# Antibody Fv designs against UPF0102 protein HY926_12545

Target, from an Elusimicrobiota bacterium: MSREAGAGRKEFRPPGTGGTSNAAGERAEREAEAFLRGRGMRILARNFRSRCGEIDLVAQDGETVVFVEVRSRSSDAFGSAQETVTAAKRRRIIRTALVYAQSRGLDAPLRFDVVAISPRGLEHIPGAFDGTGAAS

Starting Fv, numbered sequentially along each chain: VH: EVQLVESGGGLVQPGGSLRLSCAASGFKSYISYVHWVRQAPGKGLEWVASIFLRVGLPSYADSVKGRFTISADTSKNTAYLQMNSLRAEDTAVYYCARQDFQGGNNIRYEIYWGQGTLVTVSS VL: DIQMTQSPSSLSASVGDRVTITCRASQSDYSLLAWYQQKPGKAPKLLIYSANRLSSGVPSRFSGSRSGTDFTLTISSLQPEDFATYYCQQEDLEEQKYTFGQGTKVEIK

The predicted pose of the binder on its target:
């Protein structure tokens, strides 16, 4: 809690009622972005959406365009934060990345990374997945 | 100059398997697809399967899901169609096509077709 | 699943005629559409892509247009080499679906 500024009455749910709050997800994305910039990557887009999915971050790493899935866990059961992205999620991310590439006229190598954030820290997994096993 | 060469067609019994290959040379795009399109004798064109080459994301027509598998080996510039549990209705000329998207232009591409390989499924 | 309704299934025409072939998509404004020509024993040849763009080397008598979900191929003055079967194809890159129409056979009257 905080003593909410403005003494906002309870006209809604408390800020933490939705499990992982939007603020936690936004903080994880900001941490991931800062990490990637620190590694010399240039951020091209945030929260890019298509009809079939969403990409958390799009970055340039040299000549490669990198599509980043940001995962956040609140506990150290982090086998789960480092789990492979499900087949369905991989399919949505890759299709959305294709929409991005075509909308921007890109002809460049593509890569799909995961950034996993936990109380233990941040792990960057370059090339975490591809389309293998993600057939529609 | 882009060239496509299909191979692997032939005569096979129902329930059998074949593997088609589509070998390509000369393409330069990172955003490329291979499509398999078939045509039964006297019939129209039917899309069968596609794959985004460098990422490996396949898709299939409903008529072949679970029986056919499209894959790619980018080091050999070759796409494959593994056809299992073949049926008489799979008899067709199978074409491969390579679709290469142009950089810098929205939804612009070149497409190249092979000459087809015949698959006959009969008892 | 996208369906393309192509019409007519066949037509007879004379050299010099204006020919119009139509495809209707069952859904979505978000489709690339291609038109192909195929002659017996040959691979399909791309004529039009992205609904209205002429493929390299294709004569200007071929044109494509779109109105909503209706797509049209027009041959302004039919030539002897244009007697063939024509197919539309919807290309939905987001869903990775590539559906052909049933075809239109253009024959000599």

Structures and outcomes alike were computed predictions, with nothing measured in a lab.

## 1. VH Ile31→Asn + Gly103→Glu

What these swaps did was sharply reduce predicted binding. VH Ile31, in CDR-H1, had rested against target Leu110, while VH Gly103, in CDR-H3, had grazed target Gly105 and Asp107. The variant had no reliable pose, so neither swap could be singled out.

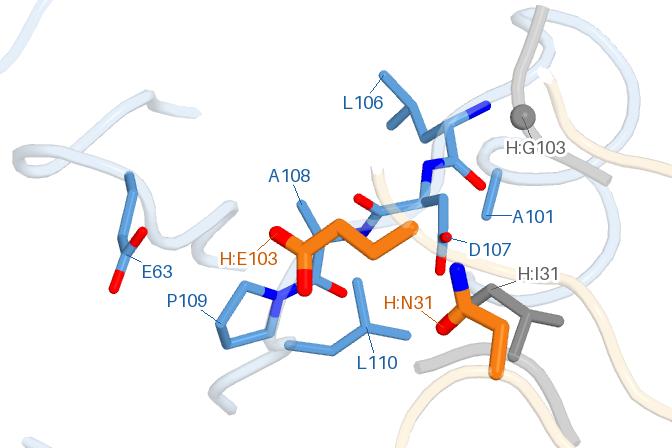
VH Ile31→Asn + Gly103→Glu overlaid on the earlier pose near target Asp107 and Leu110, with old side chains gray, new ones orange and target residues blue. Here and below, any dashes link polar atoms that lie close in one sampled model; the text counts only contacts that most of the models share.

## 2. VH Tyr30→Asn + Tyr33→Leu + VL Leu93→Gln

These swaps gave a much looser predicted binder than the current lead, still the starting design. VH Tyr30 had covered the target's Asp107–Pro109 loop, VH Tyr33 had brushed target Leu98 and Gln102, and VL Leu93 had leaned on that glutamine. Lost nonpolar surface may have mattered, but no dependable pose emerged.

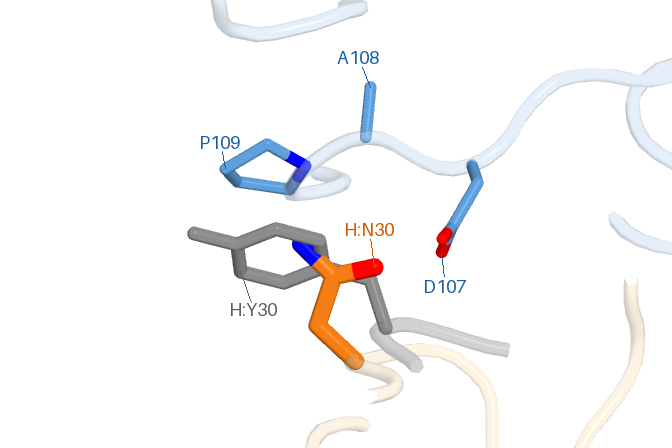
VH Tyr30→Asn overlaid on the earlier pose beside target Asp107, Ala108 and Pro109.

## 3. VH Ile31→Asn + Tyr33→Val + Arg54→Gln

This variant was predicted to bind more tightly and became the current lead. VH Asn31 traded packing on target Leu110 for hydrogen bonds to the target's Leu106 backbone and, through its own backbone, Asp107. In CDR-H2, where VH Arg54 had made no lasting contact, glutamine bonded to the backbone of target Ala108 and Leu110. VH Val33 made no stable contact. Amides suit exposed backbone, a plausible source of the gain, though no swap was isolated.

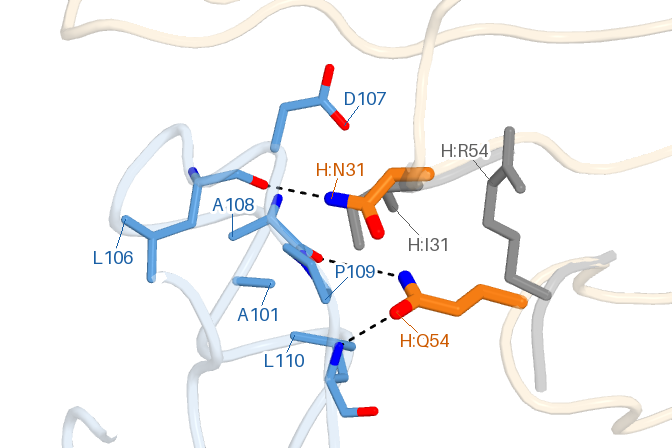
VH Ile31→Asn + Arg54→Gln beside target Leu106–Leu110, with the old binder overlaid on the new pose.

## 4. VH Leu57→Val + Gln102→Arg + Gly103→Glu

Together, these swaps greatly weakened predicted binding. VH Leu57 had sat against target Ile94, Gly131 and Ala134, whereas VH Gln102 and Gly103 had made little or no contact. No trustworthy pose remained to explain the loss, although Gly103→Glu had also featured in design 1.

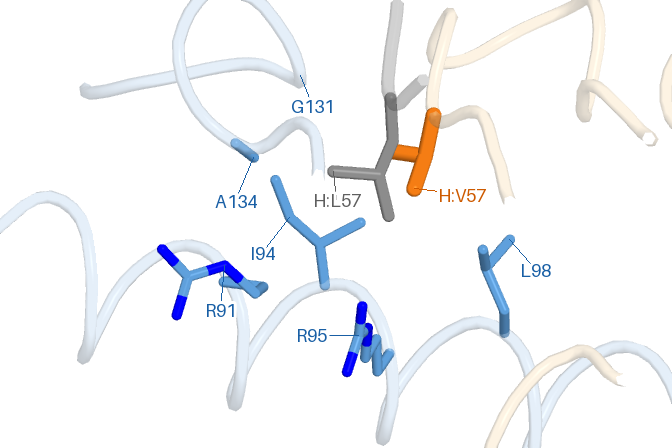
VH Leu57→Val near target Ile94, Leu98, Gly131 and Ala134.

## 5. VH Val55→Phe + Gly103→Glu + VL Asp29→Glu

This combination produced a looser predicted binder than the current lead. VH Val55 had packed against target Ile94 and Phe112. Phenylalanine also reached target Leu98 and Leu110, but lost the backbone hydrogen bond to target Gly131 as the pose shifted. Neither new glutamate held a contact.

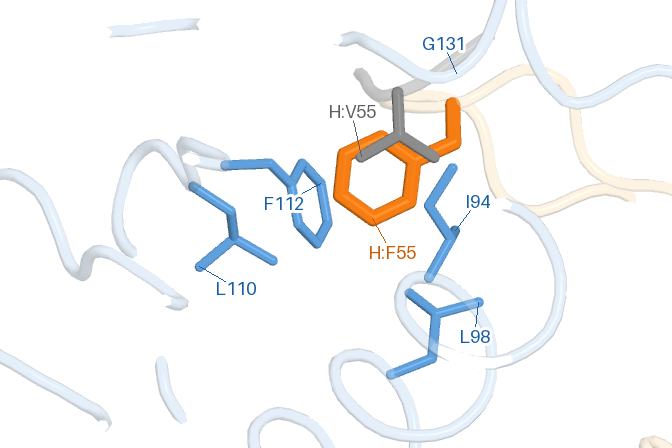
VH Val55→Phe among target Ile94, Leu98, Leu110 and Phe112.

## 6. VH Gly103→Glu

This variant was predicted to bind less tightly than the current lead. The glycine had skimmed target Gly105, the glutamate found no partner, and VL Glu94 lost its hydrogen bond to the target's Arg51 backbone. An acid near target Asp107 may have been repelled, or CDR-H3 may have needed glycine's flexibility.

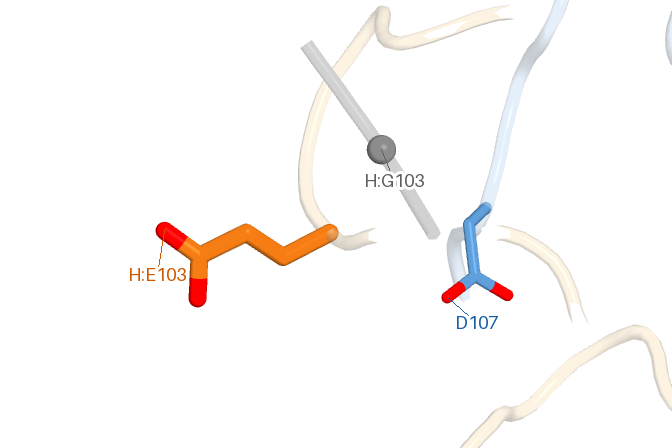
VH Gly103→Glu near target Asp107, with the old binder overlaid on the new pose.

## 7. VH Val55→Phe + Gln102→Arg + Gly103→Glu

What this set did was cut predicted binding steeply. VH Phe55 kept valine's contacts and added target Leu110, while VH Arg102 and Glu103 only grazed target Gly105 and Asp107. VH Leu57 lost touch with target Gly131. Glu103 was again suspect, but the contacts did not explain so large a drop.

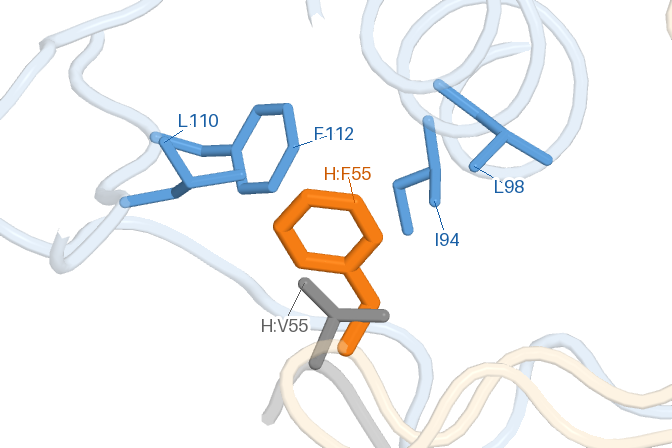
VH Val55→Phe beside target Ile94, Leu110 and Phe112.

## 8. VH Leu57→Val + Gln102→Arg

This pair gave a tighter predicted binder, which became the current lead. The shorter VH Val57 left target Ile94, Gly131 and Ala134 for Leu98. VH Arg102 merely brushed target Gly105, though its charge may have suited the nearby Asp107. Elsewhere, VH Asn31 gained a bond to the target's Ala108 backbone and VL Tyr30 reached target Phe48.

The credit could not be divided between the swaps. Design 4 differed only by VH Gly103→Glu, which tied its collapse to that glutamate.

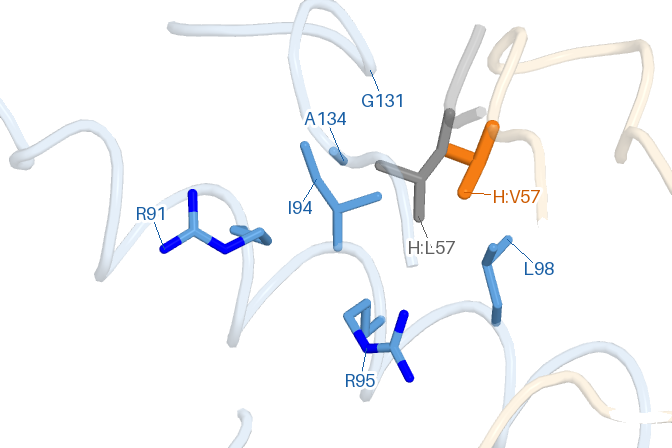
VH Leu57→Val near target Ile94, Leu98 and Ala134.

## 9. VL Tyr30→Leu + Leu33→Met + Tyr49→Arg

This variant was expected to bind less tightly than the current lead. VL Tyr30, in CDR-L1, had lain against target Gly6, Phe48, Ser50, Val99 and Ser103 and hydrogen-bonded to the target's Arg49 backbone. Leucine, shorter and without a hydroxyl, kept none of this, and the pose moved. The other two positions made no stable contact before or after, leaving the lost tyrosine the likeliest cause.

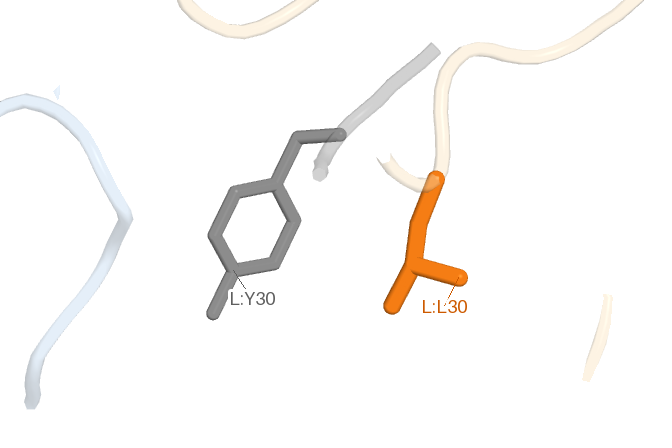
VL Tyr30→Leu, with the old binder overlaid on the new pose.

## 10. VL Asp29→Glu

This swap left predicted binding essentially as it was, and it was not kept. The aspartate had grazed target Ala5 and Arg9, and the longer acid grazed target Lys10 instead. Such marginal contacts probably contributed little.

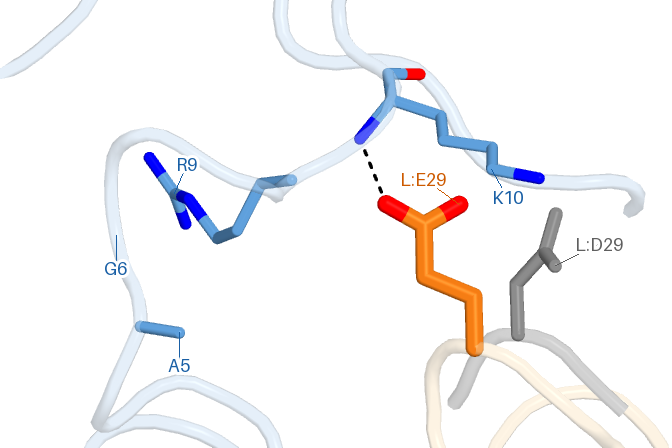
VL Asp29→Glu near target Ala5, Arg9 and Lys10.

## 11. VH Val55→Phe

On its own, this swap yielded a tighter predicted binder and became the current lead. Valine had by now been touching only target Leu98 and Phe112, and the ring added Ile94, Leu110 and Gly131. Better filling of this hydrophobic patch apparently outweighed a lost salt bridge between VL Asp92 and target Arg51. In designs 5 and 7, VH Glu103 or the different background may have masked the benefit.

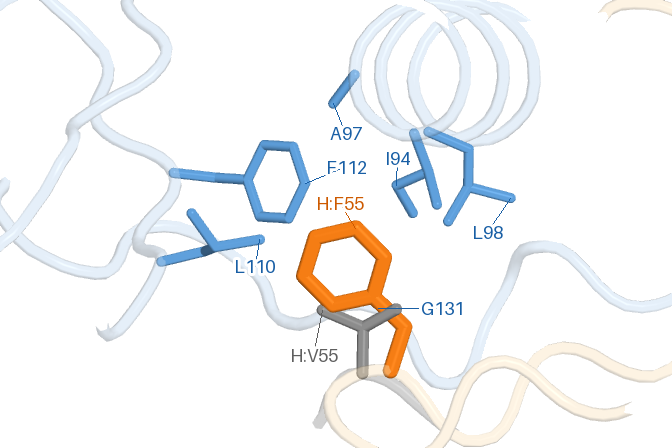
VH Val55→Phe among target Ile94, Leu98, Leu110, Phe112 and Gly131.

## 12. VH Tyr30→Arg + VL Glu95→Asp

This variant was predicted to bind far less tightly than the current lead. VH Arg30 kept the backbone hydrogen bond to target Asp107, but of tyrosine's packing on Asp107–Pro109 only Pro109 remained. VH Asn31 and Gln54 each lost a bond to that loop. VL Asp95 exchanged a glancing contact with target Arg95 for a salt bridge to target Arg51. The new ion pair seemingly could not offset losing the flat ring, although neither swap was tested alone.

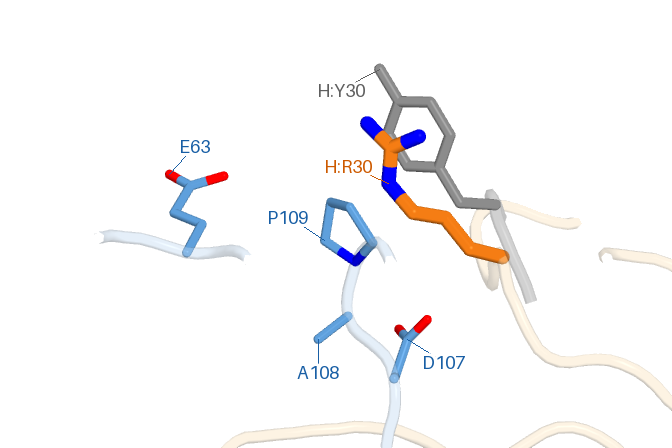
VH Tyr30→Arg beside target Glu63 and Asp107–Pro109.

## 13. VH Ile107→Phe

What this swap did was leave predicted binding about the same, so the current lead stood. The CDR-H3 isoleucine had held no contact, while phenylalanine lay against target Ser103, Arg104 and Gly105. This polar helix end probably offered a ring little hydrophobic surface to bury.

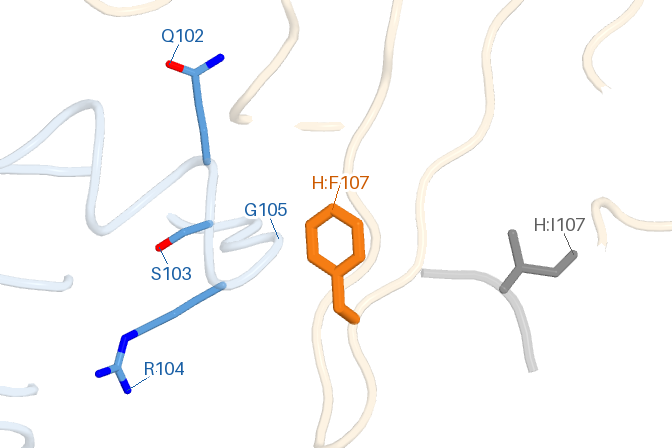
VH Ile107→Phe near target Ser103–Gly105, with the old binder overlaid on the new pose.

## 14. VH Gly104→Asp + VL Asp29→Glu

These swaps gave a tighter predicted binder, which became the current lead. Neither position held a target contact before or after, but VH Gly103 gained a backbone hydrogen bond with target Gly105, and VL Tyr30 gained packing on target Ser103. Since VL Asp29→Glu had been neutral in an earlier lead, VH Asp104 may have helped by shaping CDR-H3, though it was never tested alone.

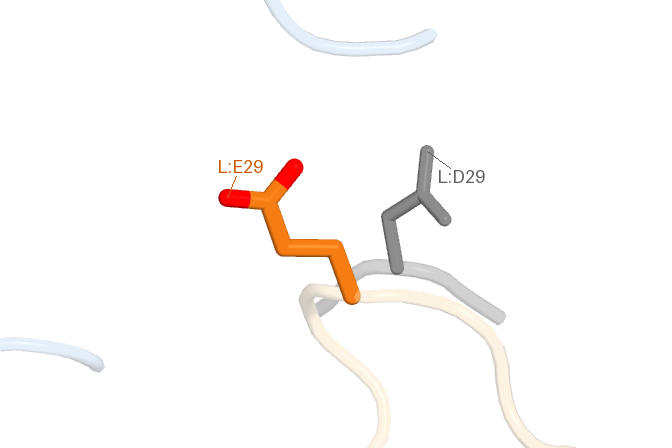
VL Asp29→Glu in close-up, with no target residue near enough to draw.

## 15. VL Glu94→Asp

This variant was predicted to bind less tightly than the current lead. VL Glu94, in CDR-L3, had formed a salt bridge with target Arg51 and packed against target Ser50, Arg51, Cys52 and Val99. Aspartate kept the packing on Arg51 and a bond to its backbone, but lost the rest. The charge was unchanged, so reach probably made the difference.

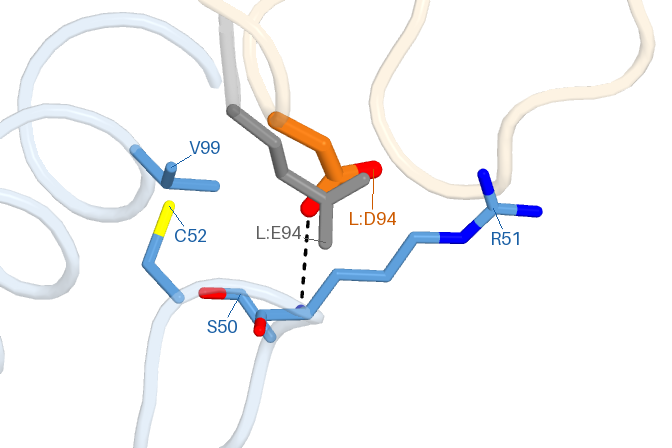
VL Glu94→Asp beside target Ser50, Arg51, Cys52 and Val99.

## The final lead and what the target wants

Design 14 was the best overall, with a confidently modelled interface and far stronger predicted binding than the start. It carried VH Ile31→Asn + Tyr33→Val + Arg54→Gln + Val55→Phe + Leu57→Val + Gln102→Arg + Gly104→Asp and VL Asp29→Glu.

Final sequence: VH: EVQLVESGGGLVQPGGSLRLSCAASGFKSYNSVVHWVRQAPGKGLEWVASIFLQFGVPSYADSVKGRFTISADTSKNTAYLQMNSLRAEDTAVYYCARQDFRGDNNIRYEIYWGQGTLVTVSS VL: DIQMTQSPSSLSASVGDRVTITCRASQSEYSLLAWYQQKPGKAPKLLIYSANRLSSGVPSRFSGSRSGTDFTLTISSLQPEDFATYYCQQEDLEEQKYTFGQGTKVEIK

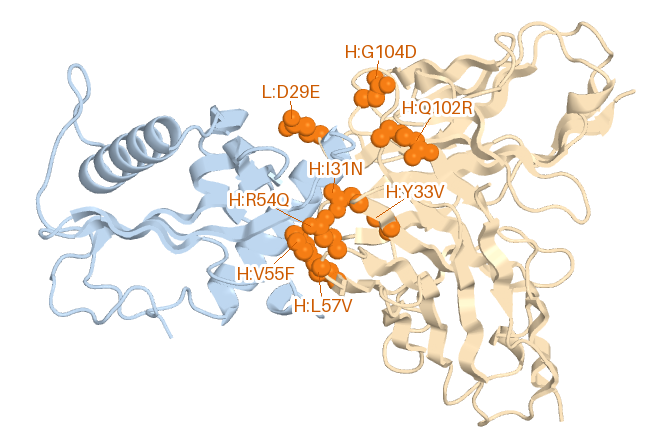
The final complex, with the target pale blue, the binder pale orange and side chains changed from the start as orange spheres.

The predictions favored an aromatic ring at VH 55, filling the target patch of Ile94, Leu98, Leu110 and Phe112, with VH Phe52 and Val57 alongside. Along target Leu106–Leu110, they favored tyrosine at VH 30 for packing and amides at VH 31 and 54 for backbone hydrogen bonds. On the other side, they favored a full-length glutamate at VL 94 for target Arg51 and tyrosine at VL 30 against target Phe48 and Val99. Support for the tyrosines and amides came only from combined swaps.

Extra bulk at VH 107 brought no predicted gain. The changes to avoid, by these predictions, were replacing either Tyr30, shortening VL Glu94 and, most consistently, putting glutamate in place of VH Gly103.